Student: A phenylalanine on one of the target's loops sits surrounded by nanobody side chains. The target is a thiamine-binding protein domain-containing protein, possibly just one domain of it.

Target sequence: MKRLRVEFTTEPFDLDEAPEHAVVARDVVQNAALDAVDVGPFGNTAEGSSEQVLAAVTELLRRSLDAGATRVSLQVNVIGEDEE

Starting nanobody: QVQLQESGGGLVQAGGSLRLSCTTSGFTGYVFADSWFRQAPGEEREFVGAILWRLGATDYADSVKGRFTISRDNAKNTFYLQMNSLKTEDTAVYYCAREENSRNRNDELVWGQGTQVTVSS

Backbone model:
């Protein structure tokens, strides 16, 4: 099974007070069964199995757009193979 | 040790242009975002603009859209803020900041020390 990494951001930005869409997107990846979660002021990354990452991407898109994001930018890369 | 240093600030008349530079050093991870902020006396630090190099996303504060542009020179480890059609309201200390993605931790912005921009009428 392929191992994936997602990198993403939600817009518009507000670094003094994180917008709701950014909070919910980070919540999705932090509460998913994902590895190597790295959250930051502009960008976020996480890794996992293909199934886990694709499910998290689906949820983060839905929840962040529902929470007011006007753009979600993301990149998904194959970074290896999982042995499960 | 990671560092950012702004330069190019100064006094300029309204309607004029100024280009700020942010020279970077010591970064070993990949650069996620480069950004500019500003702070007028007695105010909170305000977002000016950011560019996310890998994702290709850009955003600017509404007050500067169409007037300010972020760019970079990869060979010189420097990114820029081009400020055109300057207004007295643009008077502030300008800070550059960088987000490096380092995997397995919360990233924080690394900040420069600031450069004064003063726009006179």
């Amino acid at each position: 099974m392929k191992r994936l990494r997602v990198e993403f951001t939600t817009e518009p930005f507000d670094l003094d007070e994180a917008p709701e869409h950014a909070v919910v997107a980070r919540d999705v990846v932090q509460n998913a069964a994902l590895d190597a979660v790295d959250v930051g002021p502009f960008g976020n990354t996480a890794e996992g199995s293909s199934e886990q990452v694709l499910a998290a991407v689906t949820e983060l898109l839905r929840r962040s757009l529902d929470a007011g994001a006007t753009r979600v930018s993301l990149q998904v890369n194959v970074i290896g193979e999982d042995e499960e | 040790q990671v560092q950012l240093q702004e330069s190019g600030g100064g006094l300029v008349q309204a309607g004029g242009s100024l280009r700020l530079s942010c020279t970077t050093s010591g970064f070993t991870g990949y650069v996620f975002a480069d950004s500019w902020f500003r702070q007028a006396p007695g105010e909170e630090r305000e977002f000016v603009g950011a560019i996310l190099w890998r994702l290709g996303a850009t955003d600017y504060a509404d007050s500067v859209k169409g007037r300010f542009t972020i760019s970079r020179d990869n060979a010189k480890n420097t990114f820029y803020l081009q400020m055109n059609s300057l207004k007295t309201e643009d008077t502030a200390v300008y800070y550059c900041a960088r987000e490096e993605n380092s995997r397995n931790r919360n990233d924080e912005l690394v900040w420069g020390q600031g450069t004064q921009v003063t726009v006179s009428s």

How should I read the mutations?

Tutor: That residue is the target's Phe42. Every mutation is in the binder, and numbering runs sequentially along each chain, without an antibody scheme. All structures and binding effects we discuss are computed predictions, not measurements.

Student: What does Asn101→His in CDR3 do to the starting design?

Tutor: The variant is expected to be a stronger binder and becomes the current lead. Asparagine only grazes the target's Asp38 and Thr45. Histidine rests against both, reaches Asn44 and hydrogen-bonds to Thr45, so its polar ring probably fills this patch better.

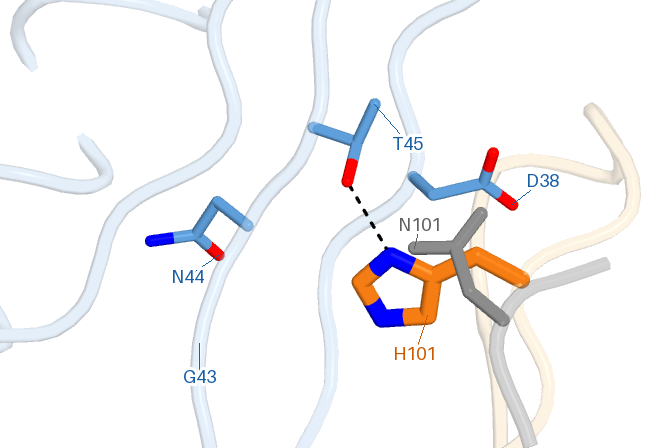
Asn101→His, with the old side chain gray, the new one orange, and target Asp38, Asn44 and Thr45 blue. The close-ups each come from a single predicted structure, whose polar contacts are dashed; some don't hold up in repeat predictions, and the text doesn't count them.

Student: And Phe32→Trp in CDR1?

Tutor: By the model, it is less likely to bind than the current lead. Tryptophan keeps phenylalanine's contacts with target Phe42 and Gly43, adding Glu7, Phe8 and a hydrogen bond to Phe42's backbone. However, binder His101 stops packing against target Thr45, so the larger ring may disturb the fit nearby.

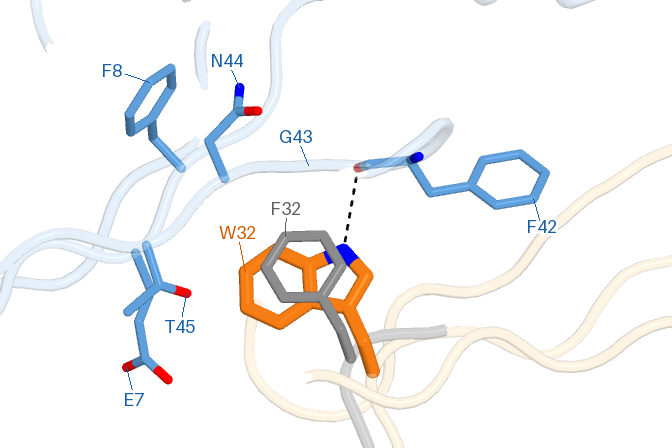
Phe32→Trp beside target Glu7, Phe8, Phe42 and Gly43.

Student: What about Ala33→Tyr next door?

Tutor: A far weaker binder is expected. Alanine lies directly against the target's Phe42, and with tyrosine no reliable bound arrangement emerges. Presumably there is no room for another ring there.

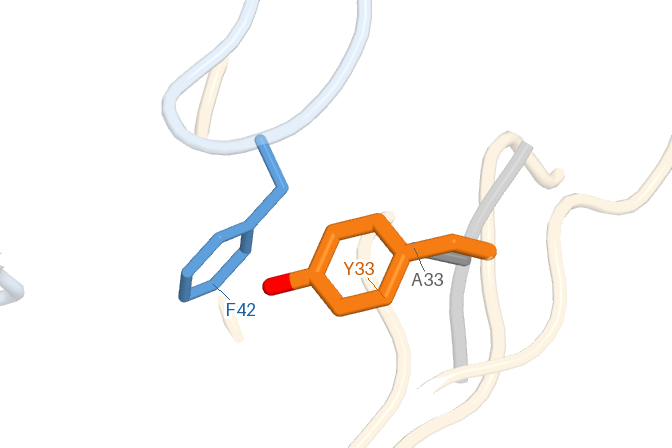
Ala33→Tyr with target Phe42.

Student: How does Arg54→Tyr in CDR2 fare?

Tutor: The model makes it much less likely to bind. Arginine forms a salt bridge with target Glu7, despite the target's Arg5 nearby. Tyrosine touches Glu7 and Gln75 but cannot pair charges. Binder Leu52 also loses target Phe13, and binder Leu55 loses Phe8 and Thr9, so both charge and packing may contribute.

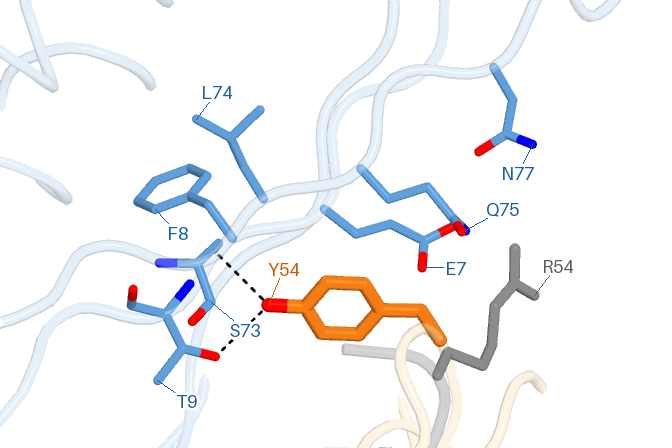
Arg54→Tyr near target Glu7, Thr9 and Gln75.

Student: What happens with Asp107→Gly in CDR3?

Tutor: This is expected to be a stronger binder, and Gly107 joins His101 in the current lead. Aspartate presses a negative charge against the target's Asp38. Glycine removes it while keeping the main-chain hydrogen bond to target Val39, which suggests relief of repulsion.

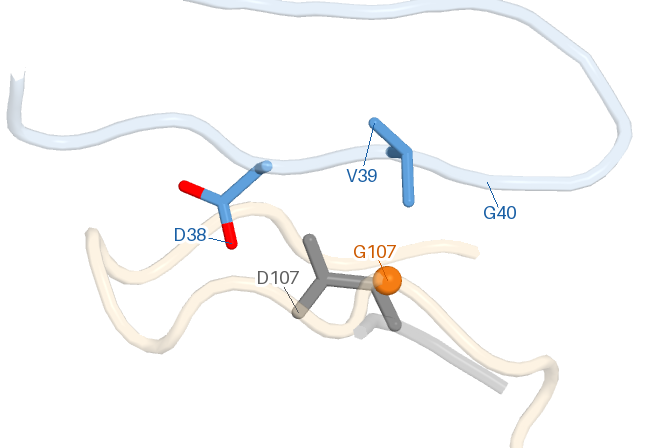
Asp107→Gly beside target Asp38, Val39 and Gly40.

Student: And His101→Ser?

Tutor: Binding becomes far less likely, by the model. Histidine covers target Asp38, Asn44 and Thr45, whereas the serine variant cannot be placed with confidence. Serine can hydrogen-bond, but is probably too small to span that patch.

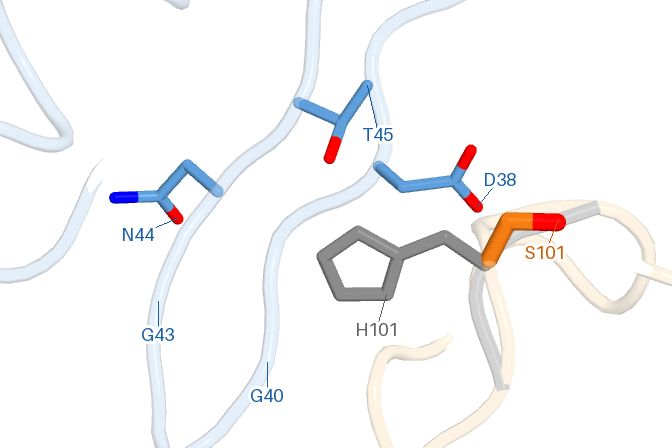
His101→Ser laid onto the earlier design's pose, with target Asp38, Asn44 and Thr45.

Student: What about His101→Arg?

Tutor: It is expected to be a weaker binder, so histidine stays. Arginine makes a salt bridge with target Asp38 and bonds to Gly43's backbone, but gives up the Asn44 contact and the Thr45 hydrogen bond. Binder Arg103 and Arg105 also lose backbone hydrogen bonds to the target. Shape seems to matter more here than charge pairing.

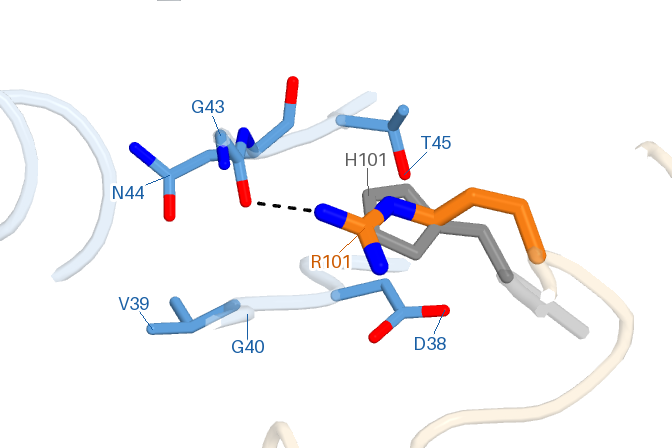
His101→Arg among target Asp38, Gly43, Asn44 and Thr45.

Student: How does Glu99→Thr in CDR3 compare?

Tutor: The expectation is a much weaker binder. Glutamate lies along the target's Gly40, Pro41 and Phe42 and hydrogen-bonds to Phe42's backbone. Threonine yields no trustworthy complex, plausibly because its short, branched side chain cannot reach as far.

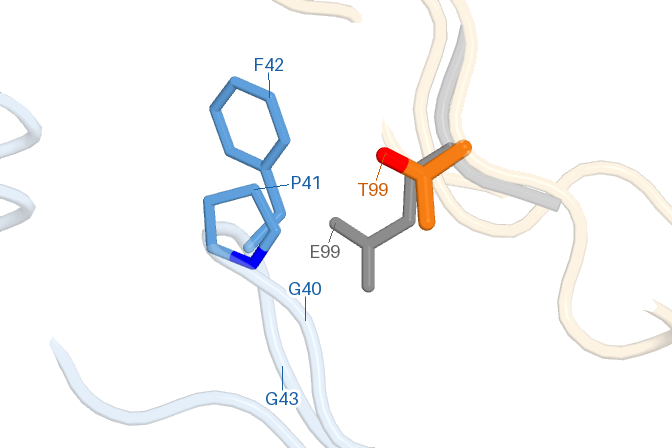
Glu99→Thr overlaid on the earlier design's pose, with target Gly40, Pro41 and Phe42.

Student: What does Gly107→Ile do?

Tutor: The model finds it about equally likely to bind, and glycine stays. Isoleucine keeps the main-chain bond to target Val39 and adds packing against Asp38 and Val39. There is apparently room for bulk, but little reward for it.

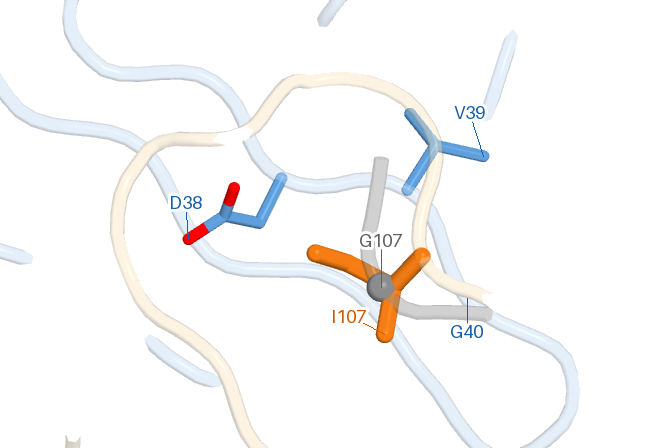
Gly107→Ile alongside target Asp38 and Val39.

Student: And Ala57→His in CDR2?

Tutor: That variant is expected to be a weaker binder. Alanine scarcely reaches target Thr9, Glu11 and Ser73, while histidine hydrogen-bonds to Glu11 and leans on Phe13. These added contacts do not explain the decline.

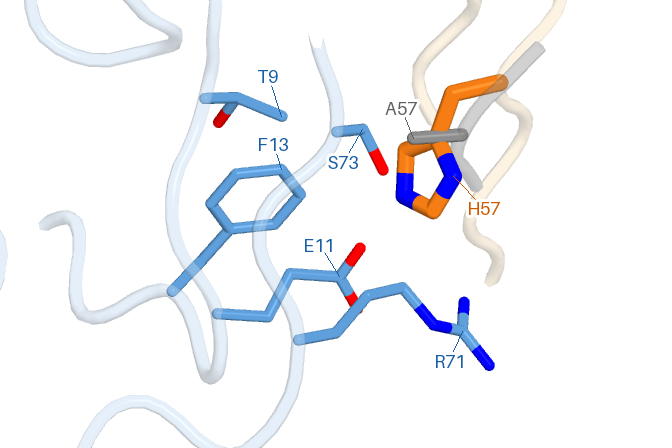
Ala57→His near target Glu11, Phe13 and Ser73.

Student: What comes of Leu52→Asn in the same loop?

Tutor: It is far less likely to bind, by the model. Leucine nestles among the target's Thr9, Phe13 and Phe42. Asparagine trades that packing for a hydrogen bond to Phe42's backbone, probably a poor substitute for hydrophobic contact with aromatic rings.

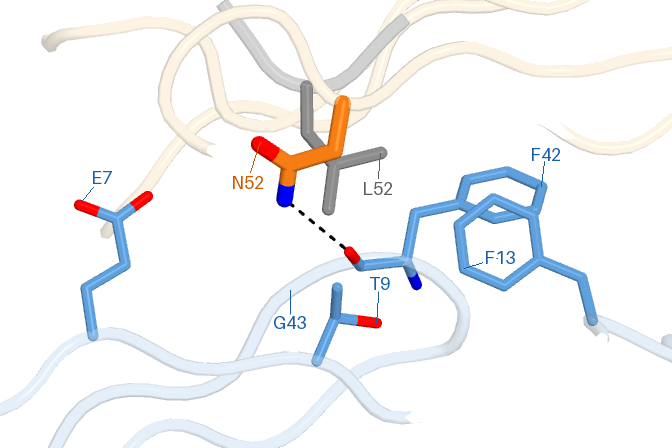
Leu52→Asn among target Thr9, Phe13 and Phe42.

Student: How about Ser102→Arg in CDR3?

Tutor: Expected binding is essentially unchanged, so serine remains. Either residue hydrogen-bonds to target Asp38 through its own backbone, which may be why the side chain matters little.

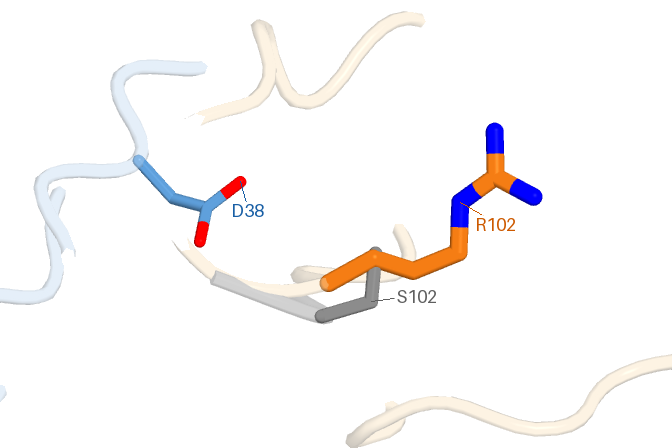
Ser102→Arg with target Asp38.

Student: And Leu55→Tyr in CDR2?

Tutor: A much weaker binder is predicted. Leucine spans target Glu7, Phe8 and Thr9 on one strand and Leu74 and Gln75 on another. Tyrosine bonds to Glu7's backbone but packs only against Ser73 and Leu74. Its flat ring seems to fit across the strands less well.

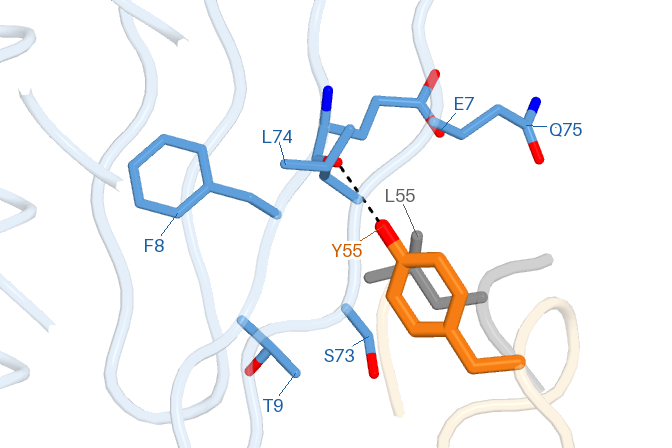
Leu55→Tyr beside target Glu7, Phe8, Thr9, Ser73 and Leu74.

Student: What does Ala57→Arg give?

Tutor: It is more likely to bind, by the model, and Arg57 enters the current lead. Where alanine hardly meets the target, arginine forms a salt bridge with Glu11 and lies against Arg71 and Ser73. That pairing apparently outweighs repulsion from target Arg71. Histidine, shorter and mostly neutral, makes no such bridge.

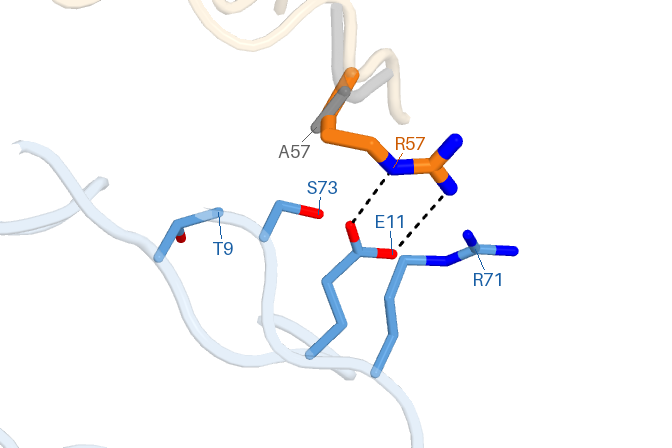
Ala57→Arg near target Glu11, Arg71 and Ser73.

Student: What about Ser35→Arg in CDR1?

Tutor: This is expected to be a far weaker binder. Serine sits against the target's Phe42, and the arginine variant has no dependable placement. I would infer crowding, as at binder position 33.

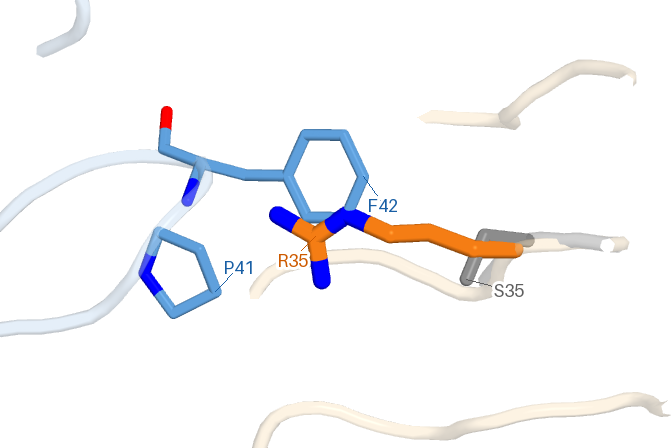
Ser35→Arg laid onto the earlier design's pose, with target Pro41 and Phe42.

Student: How does Gly107→Thr fare?

Tutor: Predicted binding stays about level, and glycine is kept. Threonine retains the main-chain bond to target Val39 and adds a hydrogen bond to Asp38. With glycine, isoleucine and threonine all comparable, aspartate's drawback looks like its charge.

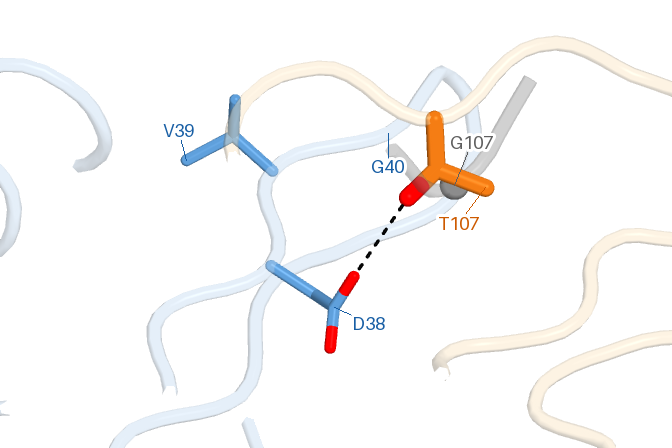
Gly107→Thr beside target Asp38 and Val39.

Student: And Arg103→Gly in CDR3?

Tutor: By the model it is about as likely to bind, so arginine stays. Glycine loses a salt bridge with target Glu47 and contact with Ala36, but also removes a positive charge near the target's Arg3 and Arg5. These effects may cancel, and the backbone's bond to target Asp38 survives.

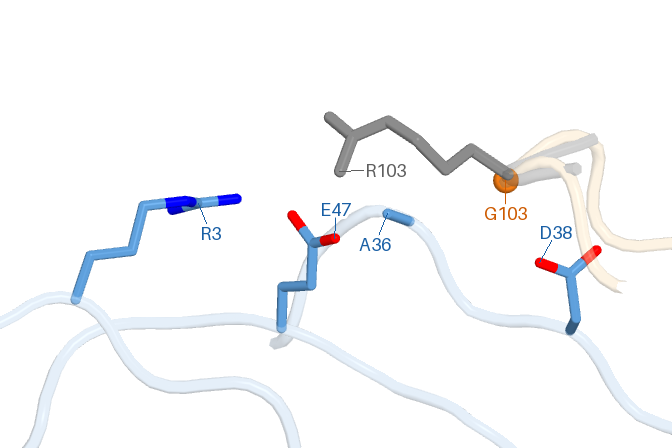
Arg103→Gly with target Arg3, Ala36, Asp38 and Glu47.

Student: What does His101→Arg do with Arg57 now in the binder?

Tutor: Again a weaker binder is expected. Arginine gains the salt bridge to target Asp38 but loses histidine's Asn44 contact and Thr45 hydrogen bond. The backbones of binder Arg103 and Arg105 also release Asp38, suggesting that arginine unsettles the loop.

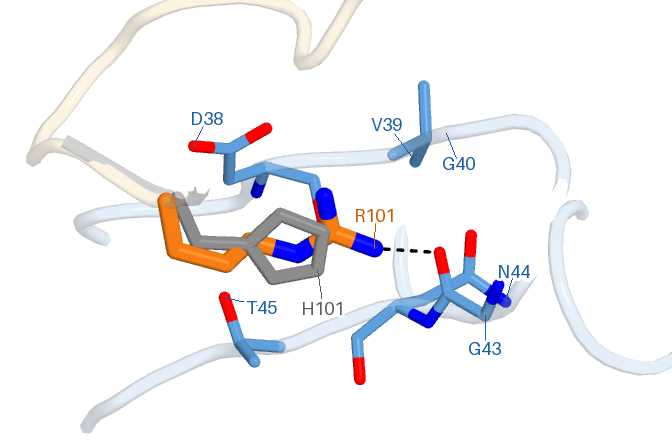
His101→Arg beside target Asp38, Gly43, Asn44 and Thr45.

Student: Which design ranks highest overall?

Tutor: The one carrying Ala57→Arg, Asn101→His and Asp107→Gly, which is expected to be a far stronger binder than the start.

Its sequence: QVQLQESGGGLVQAGGSLRLSCTTSGFTGYVFADSWFRQAPGEEREFVGAILWRLGRTDYADSVKGRFTISRDNAKNTFYLQMNSLKTEDTAVYYCAREEHSRNRNGELVWGQGTQVTVSS

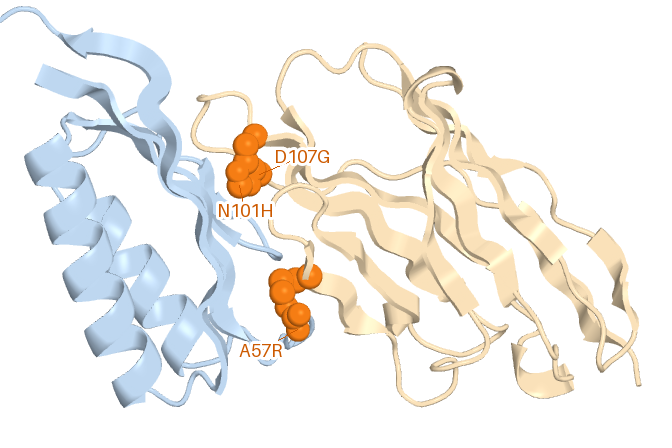
The whole final complex, with the target pale blue, the binder pale orange and side chains that differ from the start as orange spheres.

Student: So what does this target want from a binder?

Tutor: The predictions favor a close fit around the target's Phe42: small binder residues at 33 and 35, phenylalanine over tryptophan at 32, hydrophobic Leu52, and Glu99 reaching the target loop's backbone. Along the target's strands, they favor binder Leu55 for packing, with Arg54 and Arg57 pairing with target Glu7 and Glu11 respectively.

Near the target's Asp38, they favor histidine at binder position 101 and an uncharged residue at 107, while 102 and 103 appear more forgiving. Avoid crowding Phe42, placing an acid at 107, or trading well-fitted packing for an extra hydrogen bond or salt bridge.